Shaping a nanobody against a bacterial cupin

Our starting design is a nanobody modelled against a bacterial cupin type-2 domain-containing protein. Every structure here, and every gain, loss or tie, is a computational estimate rather than a measurement.

Here is the target: MVNDPRIKIERWGSGSNEPLSEAALVKLLERQGYRCTRYTYPAGTYFPEHSHDVDKVDAVLKGRFKISLYGESVILMAGDYIYIPAKTTHSAEVIGNESVVSIDAVK

And here is the starting nanobody: EVQLVESGGGLVQAGGSLRLSCAASGRIDSIVIMGWFRQAPGKERTFVARINWDDDNTYYADSVKGRFTISRDNAKNTVYLQMNSLKPEDTAIYYCAAQYMLSVYNPYYYWGQGTQVTVSS

Numbering runs sequentially along each chain, with no antibody scheme. The nanobody sits across the target's Y39 to H52 stretch. CDR1 and CDR2 gather around target Y46, with CDR2 also reaching E93, I95 and G96. The framework covers target A43 and G44, while CDR3 lies along Y41, T45 and F47 and extends to H52 and D104.

All substitutions are in the binder, and we compare each mutant with the incumbent, the best design so far.

1. We begin with M101L in CDR3, where the methionine rests against target F47. The predicted verdict is strongly destabilizing for binding. The model cannot place this mutant reliably, and the starting contacts don't explain why such a mild swap costs so much.

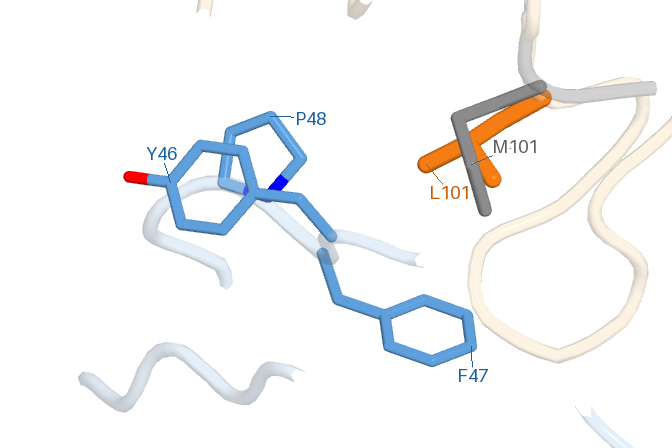
M101L beside target Y46, F47 and P48, with the old side chain gray, the new one orange and target residues blue. The close-ups each come from a single predicted structure, whose polar contacts are dashed; the text goes by what most predictions agree on, which may be fewer bonds.

2. Next is Y109F. This CDR3 tyrosine lies against target P42 and hydrogen-bonds to T45. The mutant should bind more avidly, and it becomes the incumbent. Phenylalanine gives up the hydrogen bond but touches both P42 and T45, suggesting that the ring matters here and the hydroxyl is dispensable.

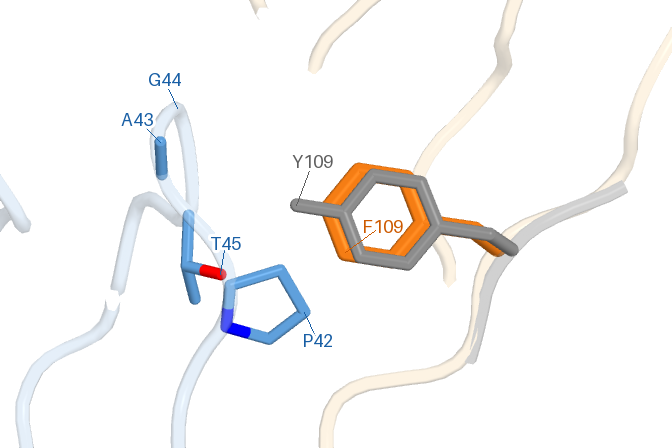
Y109F with target P42, A43, G44 and T45.

3. Now we pair M101L with Y105R. M101 touches target F47, while Y105, also in CDR3, contacts target Y39, H52 and D104 and hydrogen-bonds to Y41 and H52. Put simply, the binder is predicted to stick about as before, so the incumbent stays. Both new residues touch target F47. The arginine forms a salt bridge with target D58 and a hydrogen bond with H90, but sits near the positive K56, so gains and losses may cancel.

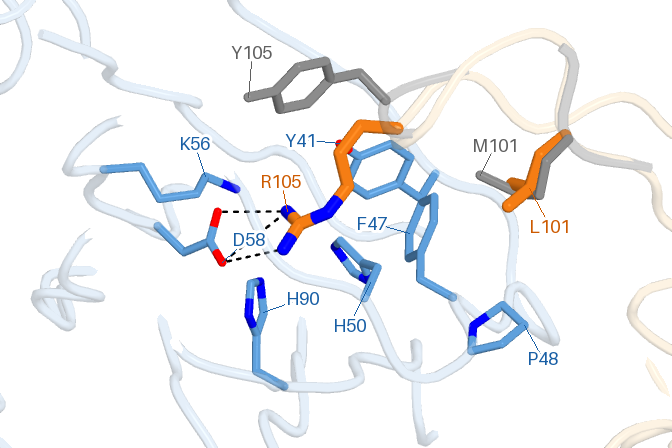
Y105R and M101L with target F47, K56, D58 and H90.

4. This mutant combines I33A, Q99L and Y105R. I33 in CDR1 touches target Y46, Q99 in CDR3 meets T45 and hydrogen-bonds to the Y46 backbone, and Y105 occupies its site by Y39 and H52. The mutant shows improved predicted binding, and we keep all three substitutions. A33 loses steady contact, while L99 lies against target T45 and Y46. R105 nestles among target Y39, Y41 and F47 and forms salt bridges with D58 and D104, though K56 remains close. Binder F109 also gains target G44. Nonpolar packing and charge pairing may both help, but we cannot apportion the credit.

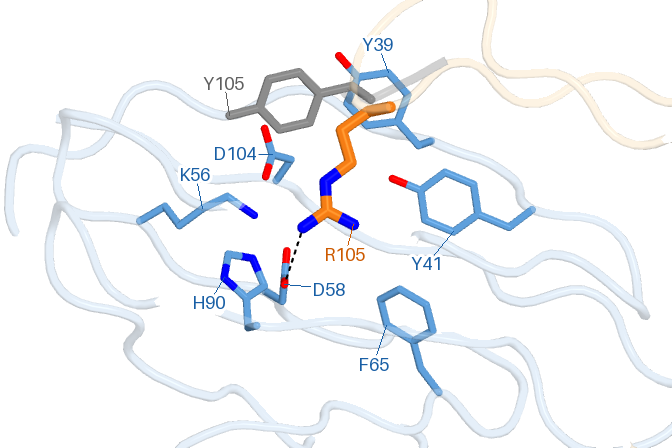
Y105R among target Y39, Y41, K56, D58 and D104.

5. R105S removes that arginine, with its aromatic contacts and salt bridges. It yields a binder predicted to be about equivalent, and we keep R105. Serine touches target Y39 and hydrogen-bonds to D104 and, through its backbone, to Y41. The salt bridges appear replaceable, perhaps because serine also escapes repulsion from target K56.

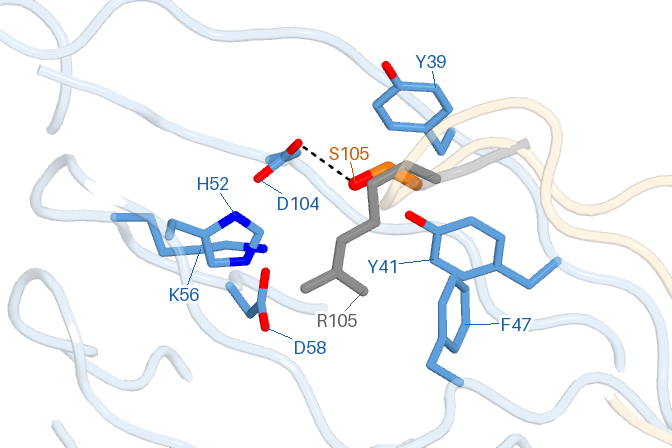
R105S with target Y39, Y41, K56, D58 and D104.

6. Consider V32E, L99I and V104D together. V32 in CDR1 touches target P48, L99 covers T45 and Y46, and V104 in CDR3 just grazes H52. The short version is much worse predicted binding. No dependable complex emerges. The new acids may be costly to shield from water, or isoleucine may fit poorly, but we cannot separate these effects.

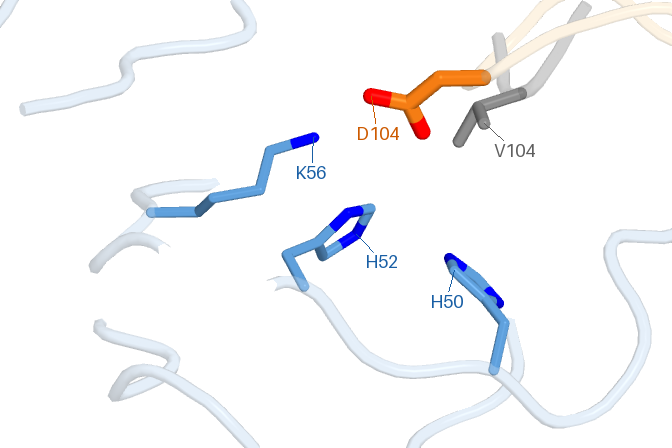
V104D near target H50, H52 and K56.

7. M101D replaces the methionine lying on target F47. The computed verdict is strongly destabilizing, and the mutant finds no convincing placement. A short, charged side chain is plausibly a poor partner for an aromatic face, although leucine's mixed results warn that polarity is not the whole story.

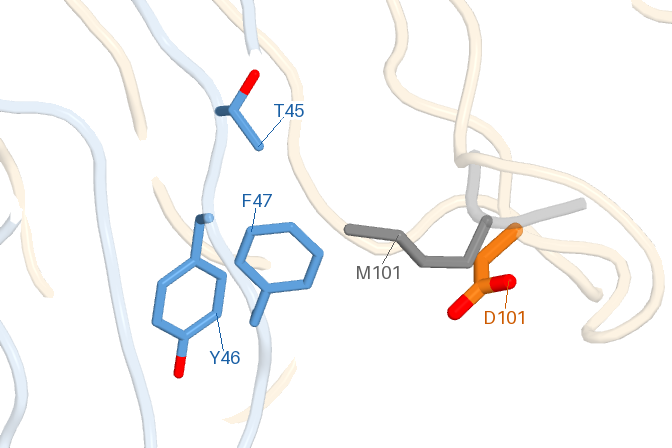
M101D, laid onto the incumbent's pose, with target T45, Y46 and F47.

8. We move to CDR2 with N52M, where the asparagine sits against target Y46. This mutant should bind far less avidly. Its position on the target is uncertain, so we can only infer that a longer side chain is hard to accommodate beside that ring.

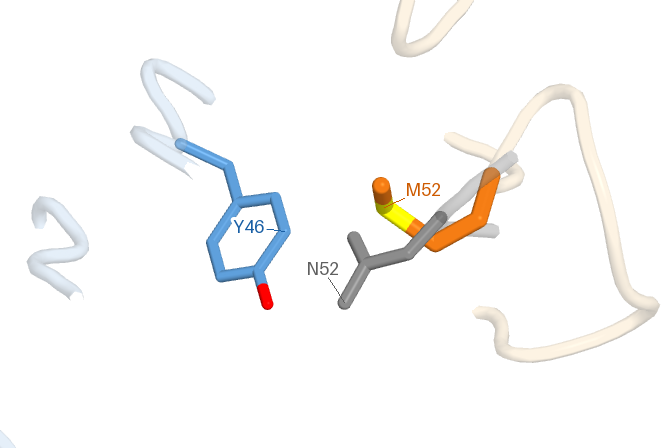
N52M next to target Y46.

9. Here we have N52T, L99I and F109L. The old residues touch target Y46, T45 with Y46, and P42 with G44, respectively. Put simply, the binder is expected to stick much less tightly. There is no trustworthy geometry to inspect. Reshaping so much of the packing around one strand may be too disruptive, but no single substitution can be blamed.

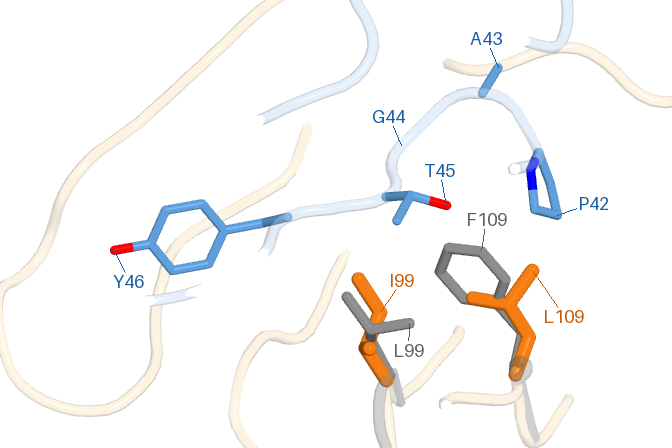
F109L and L99I, laid onto the incumbent's pose, along target P42 to Y46.

10. N52Q lengthens the asparagine touching target Y46 by one carbon while keeping its amide. The mutant shows reduced predicted binding. Glutamine still touches Y46, and the backbone of binder F47 even gains a hydrogen bond to target N97. The contacts don't explain the loss, though the result with methionine also suggests that extra length is unwelcome.

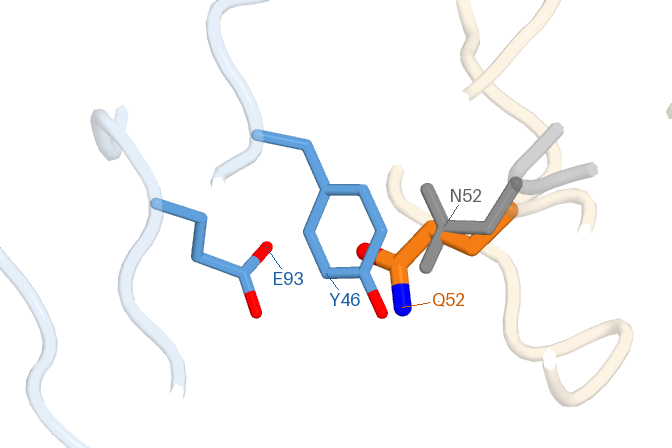
N52Q with target Y46 and E93.

11. Take Y59H, M101W and R105I. Y59 in CDR2 leans on target I95 and hydrogen-bonds to the G96 backbone, M101 meets target F47, and R105 pairs with D58 and D104. Together they yield a far looser predicted binder, without a settled binding mode. Histidine's shorter reach, tryptophan's bulk and isoleucine's lack of a polar group are all possible causes.

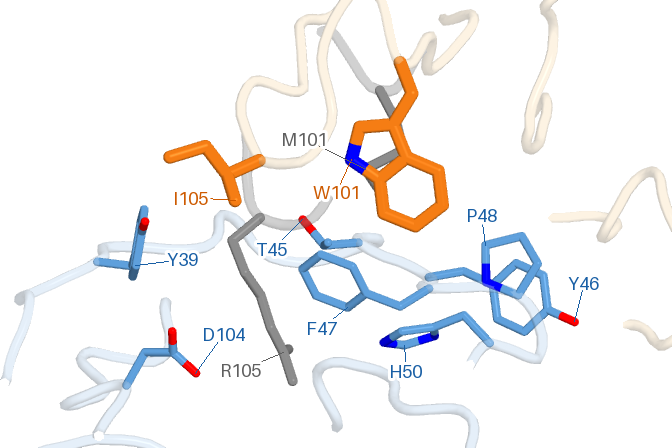
R105I and M101W, laid onto the incumbent's pose, near target Y39, F47 and D104.

12. D55N neutralizes a CDR2 aspartate that only brushes target Y46. The short version is likely better binding, and this becomes the incumbent. Asparagine touches Y46 just as lightly. The hydrogen bond from binder F47 to target N97 reappears, but N52Q had it too and lost ground. Shedding a charge at the rim may help, though the contacts offer no clear explanation.

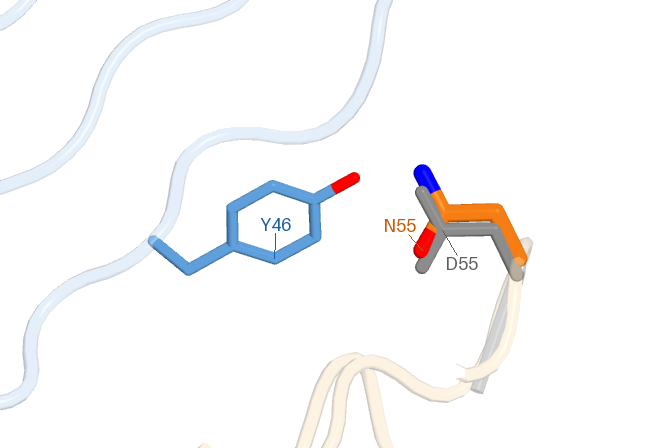
D55N beside target Y46.

13. Now come D54Y, Y59A and R105I. D54 in CDR2 touches and hydrogen-bonds to target Y46, Y59 holds I95 and G96, and R105 bridges to D58 and D104. The predicted verdict is strongly destabilizing. The model gives no credible arrangement, plausibly because polar anchors are replaced across the interface all at once.

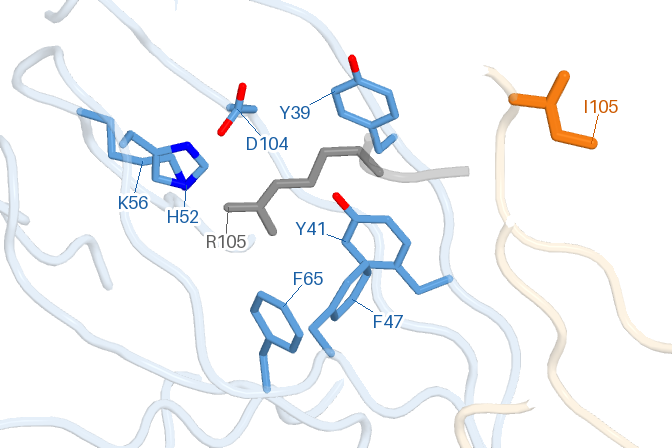
R105I, laid onto the incumbent's pose, with target Y39, Y41, K56 and D104.

14. We try R50E with N52S, both in CDR2. Each old residue touches target Y46, and R50 also hydrogen-bonds to the G44 backbone and forms a salt bridge with E93. This mutant should bind far less avidly. It adopts a different pose, with E50 against target Y46 and S52 skimming P48. Reversing the charge opposite target E93 is a likely cause, although the serine may contribute.

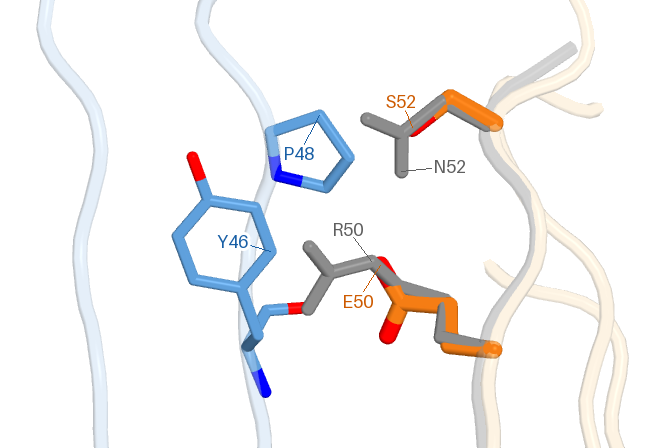
R50E and N52S near target Y46 and P48, with the incumbent superimposed on the mutant.

15. R105I and F109V both alter CDR3. R105 contacts target Y39, Y41, D58 and D104, while F109 covers P42 and G44. Put simply, the binder is predicted to stick much less tightly, and its placement is unresolved. Isoleucine cannot satisfy the target's acids as arginine or serine can, and valine offers less surface than a ring. Either could matter, since R105I never appears alone.

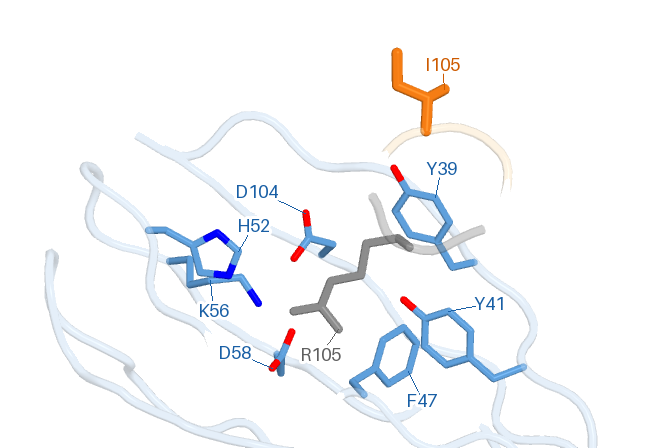
R105I, laid onto the incumbent's pose, with target Y39, Y41, D58 and D104.

16. Y59I replaces the tyrosine that touches target I95 and hydrogen-bonds to G96. The mutant shows reduced binding in the prediction. Isoleucine keeps the I95 contact but loses the hydrogen bond, and new contacts from binder F47 and R50 to target A43, G44 and T45 do not make up for it. Tyrosine's reach and hydroxyl probably both count here.

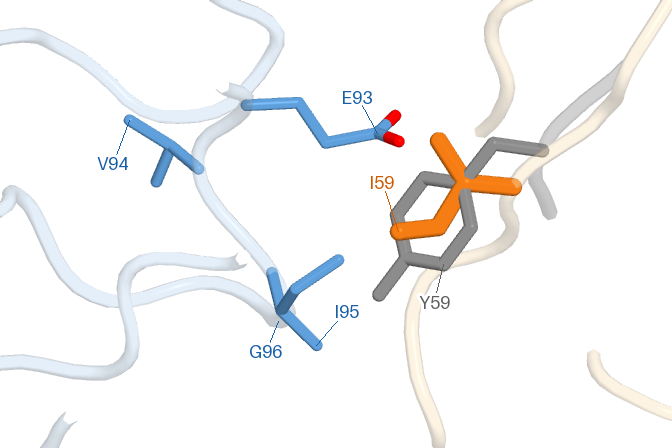
Y59I with target E93, V94, I95 and G96.

17. We pair M101L with V104P. M101 rests on target F47, and V104 now has no steady target contact. The pair yields a tighter predicted binder and becomes the incumbent. L101 keeps the contact with target F47, which P104 lightly meets. Binder P107 also settles against that ring, and R105 gains a hydrogen bond to target H52. Proline may stiffen CDR3 in a favorable shape, but neither substitution is tested alone in this background.

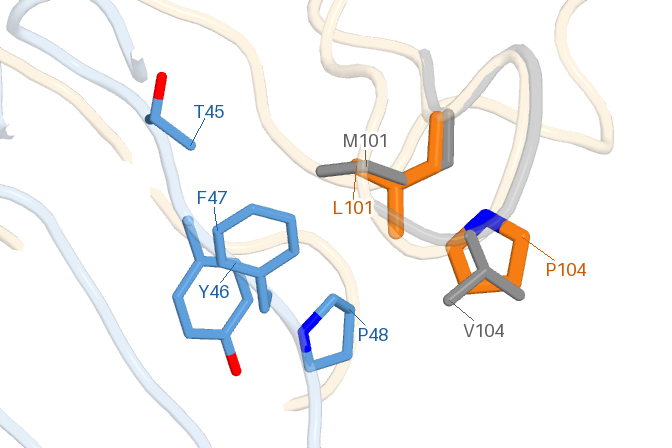
M101L and V104P with target T45, Y46, F47 and P48.

That last mutant is the best overall. It carries I33A, D55N, Q99L, M101L, V104P, Y105R and Y109F, has a confidently modelled interface, and is predicted to bind far better than the starting design.

Its sequence is: EVQLVESGGGLVQAGGSLRLSCAASGRIDSIVAMGWFRQAPGKERTFVARINWDNDNTYYADSVKGRFTISRDNAKNTVYLQMNSLKPEDTAIYYCAALYLLSPRNPYFYWGQGTQVTVSS

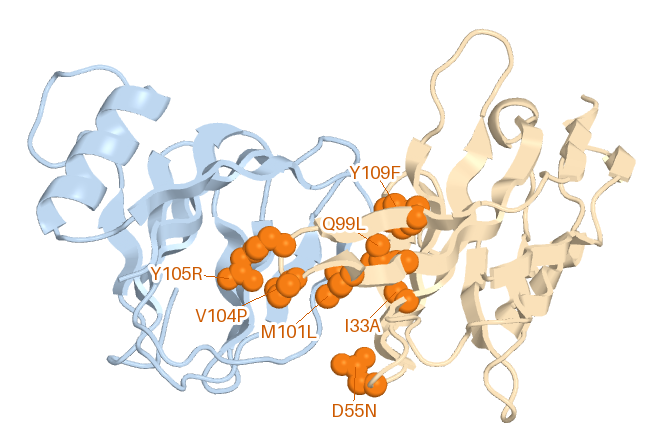
The final complex, with the target pale blue, the binder pale orange and the side chains that differ from the start as orange spheres.

So what does this target want? The predictions favor nonpolar cover from CDR3 along target Y41 to F47, supplied by binder L99, L101, P107 and F109. At binder 109, phenylalanine is preferred to tyrosine. At 101, methionine or leucine can serve, but leucine depends on its surroundings, and aspartate fares badly. Position 105, facing target D104, accepts arginine or serine, so hydrogen bonding may matter more than charge.

In CDR2, the predictions favor keeping R50 opposite target E93, the compact N52 and the hydrogen-bonding D54 beside target Y46, and Y59 reaching the G96 backbone, with a neutral asparagine at 55. They argue against longer side chains at binder 52 and isoleucine at 59. More tentatively, because these were tried only in combination, they discourage acids at binder 32, 50 and 104, isoleucine at 99 or 105, and smaller aliphatic residues at 109.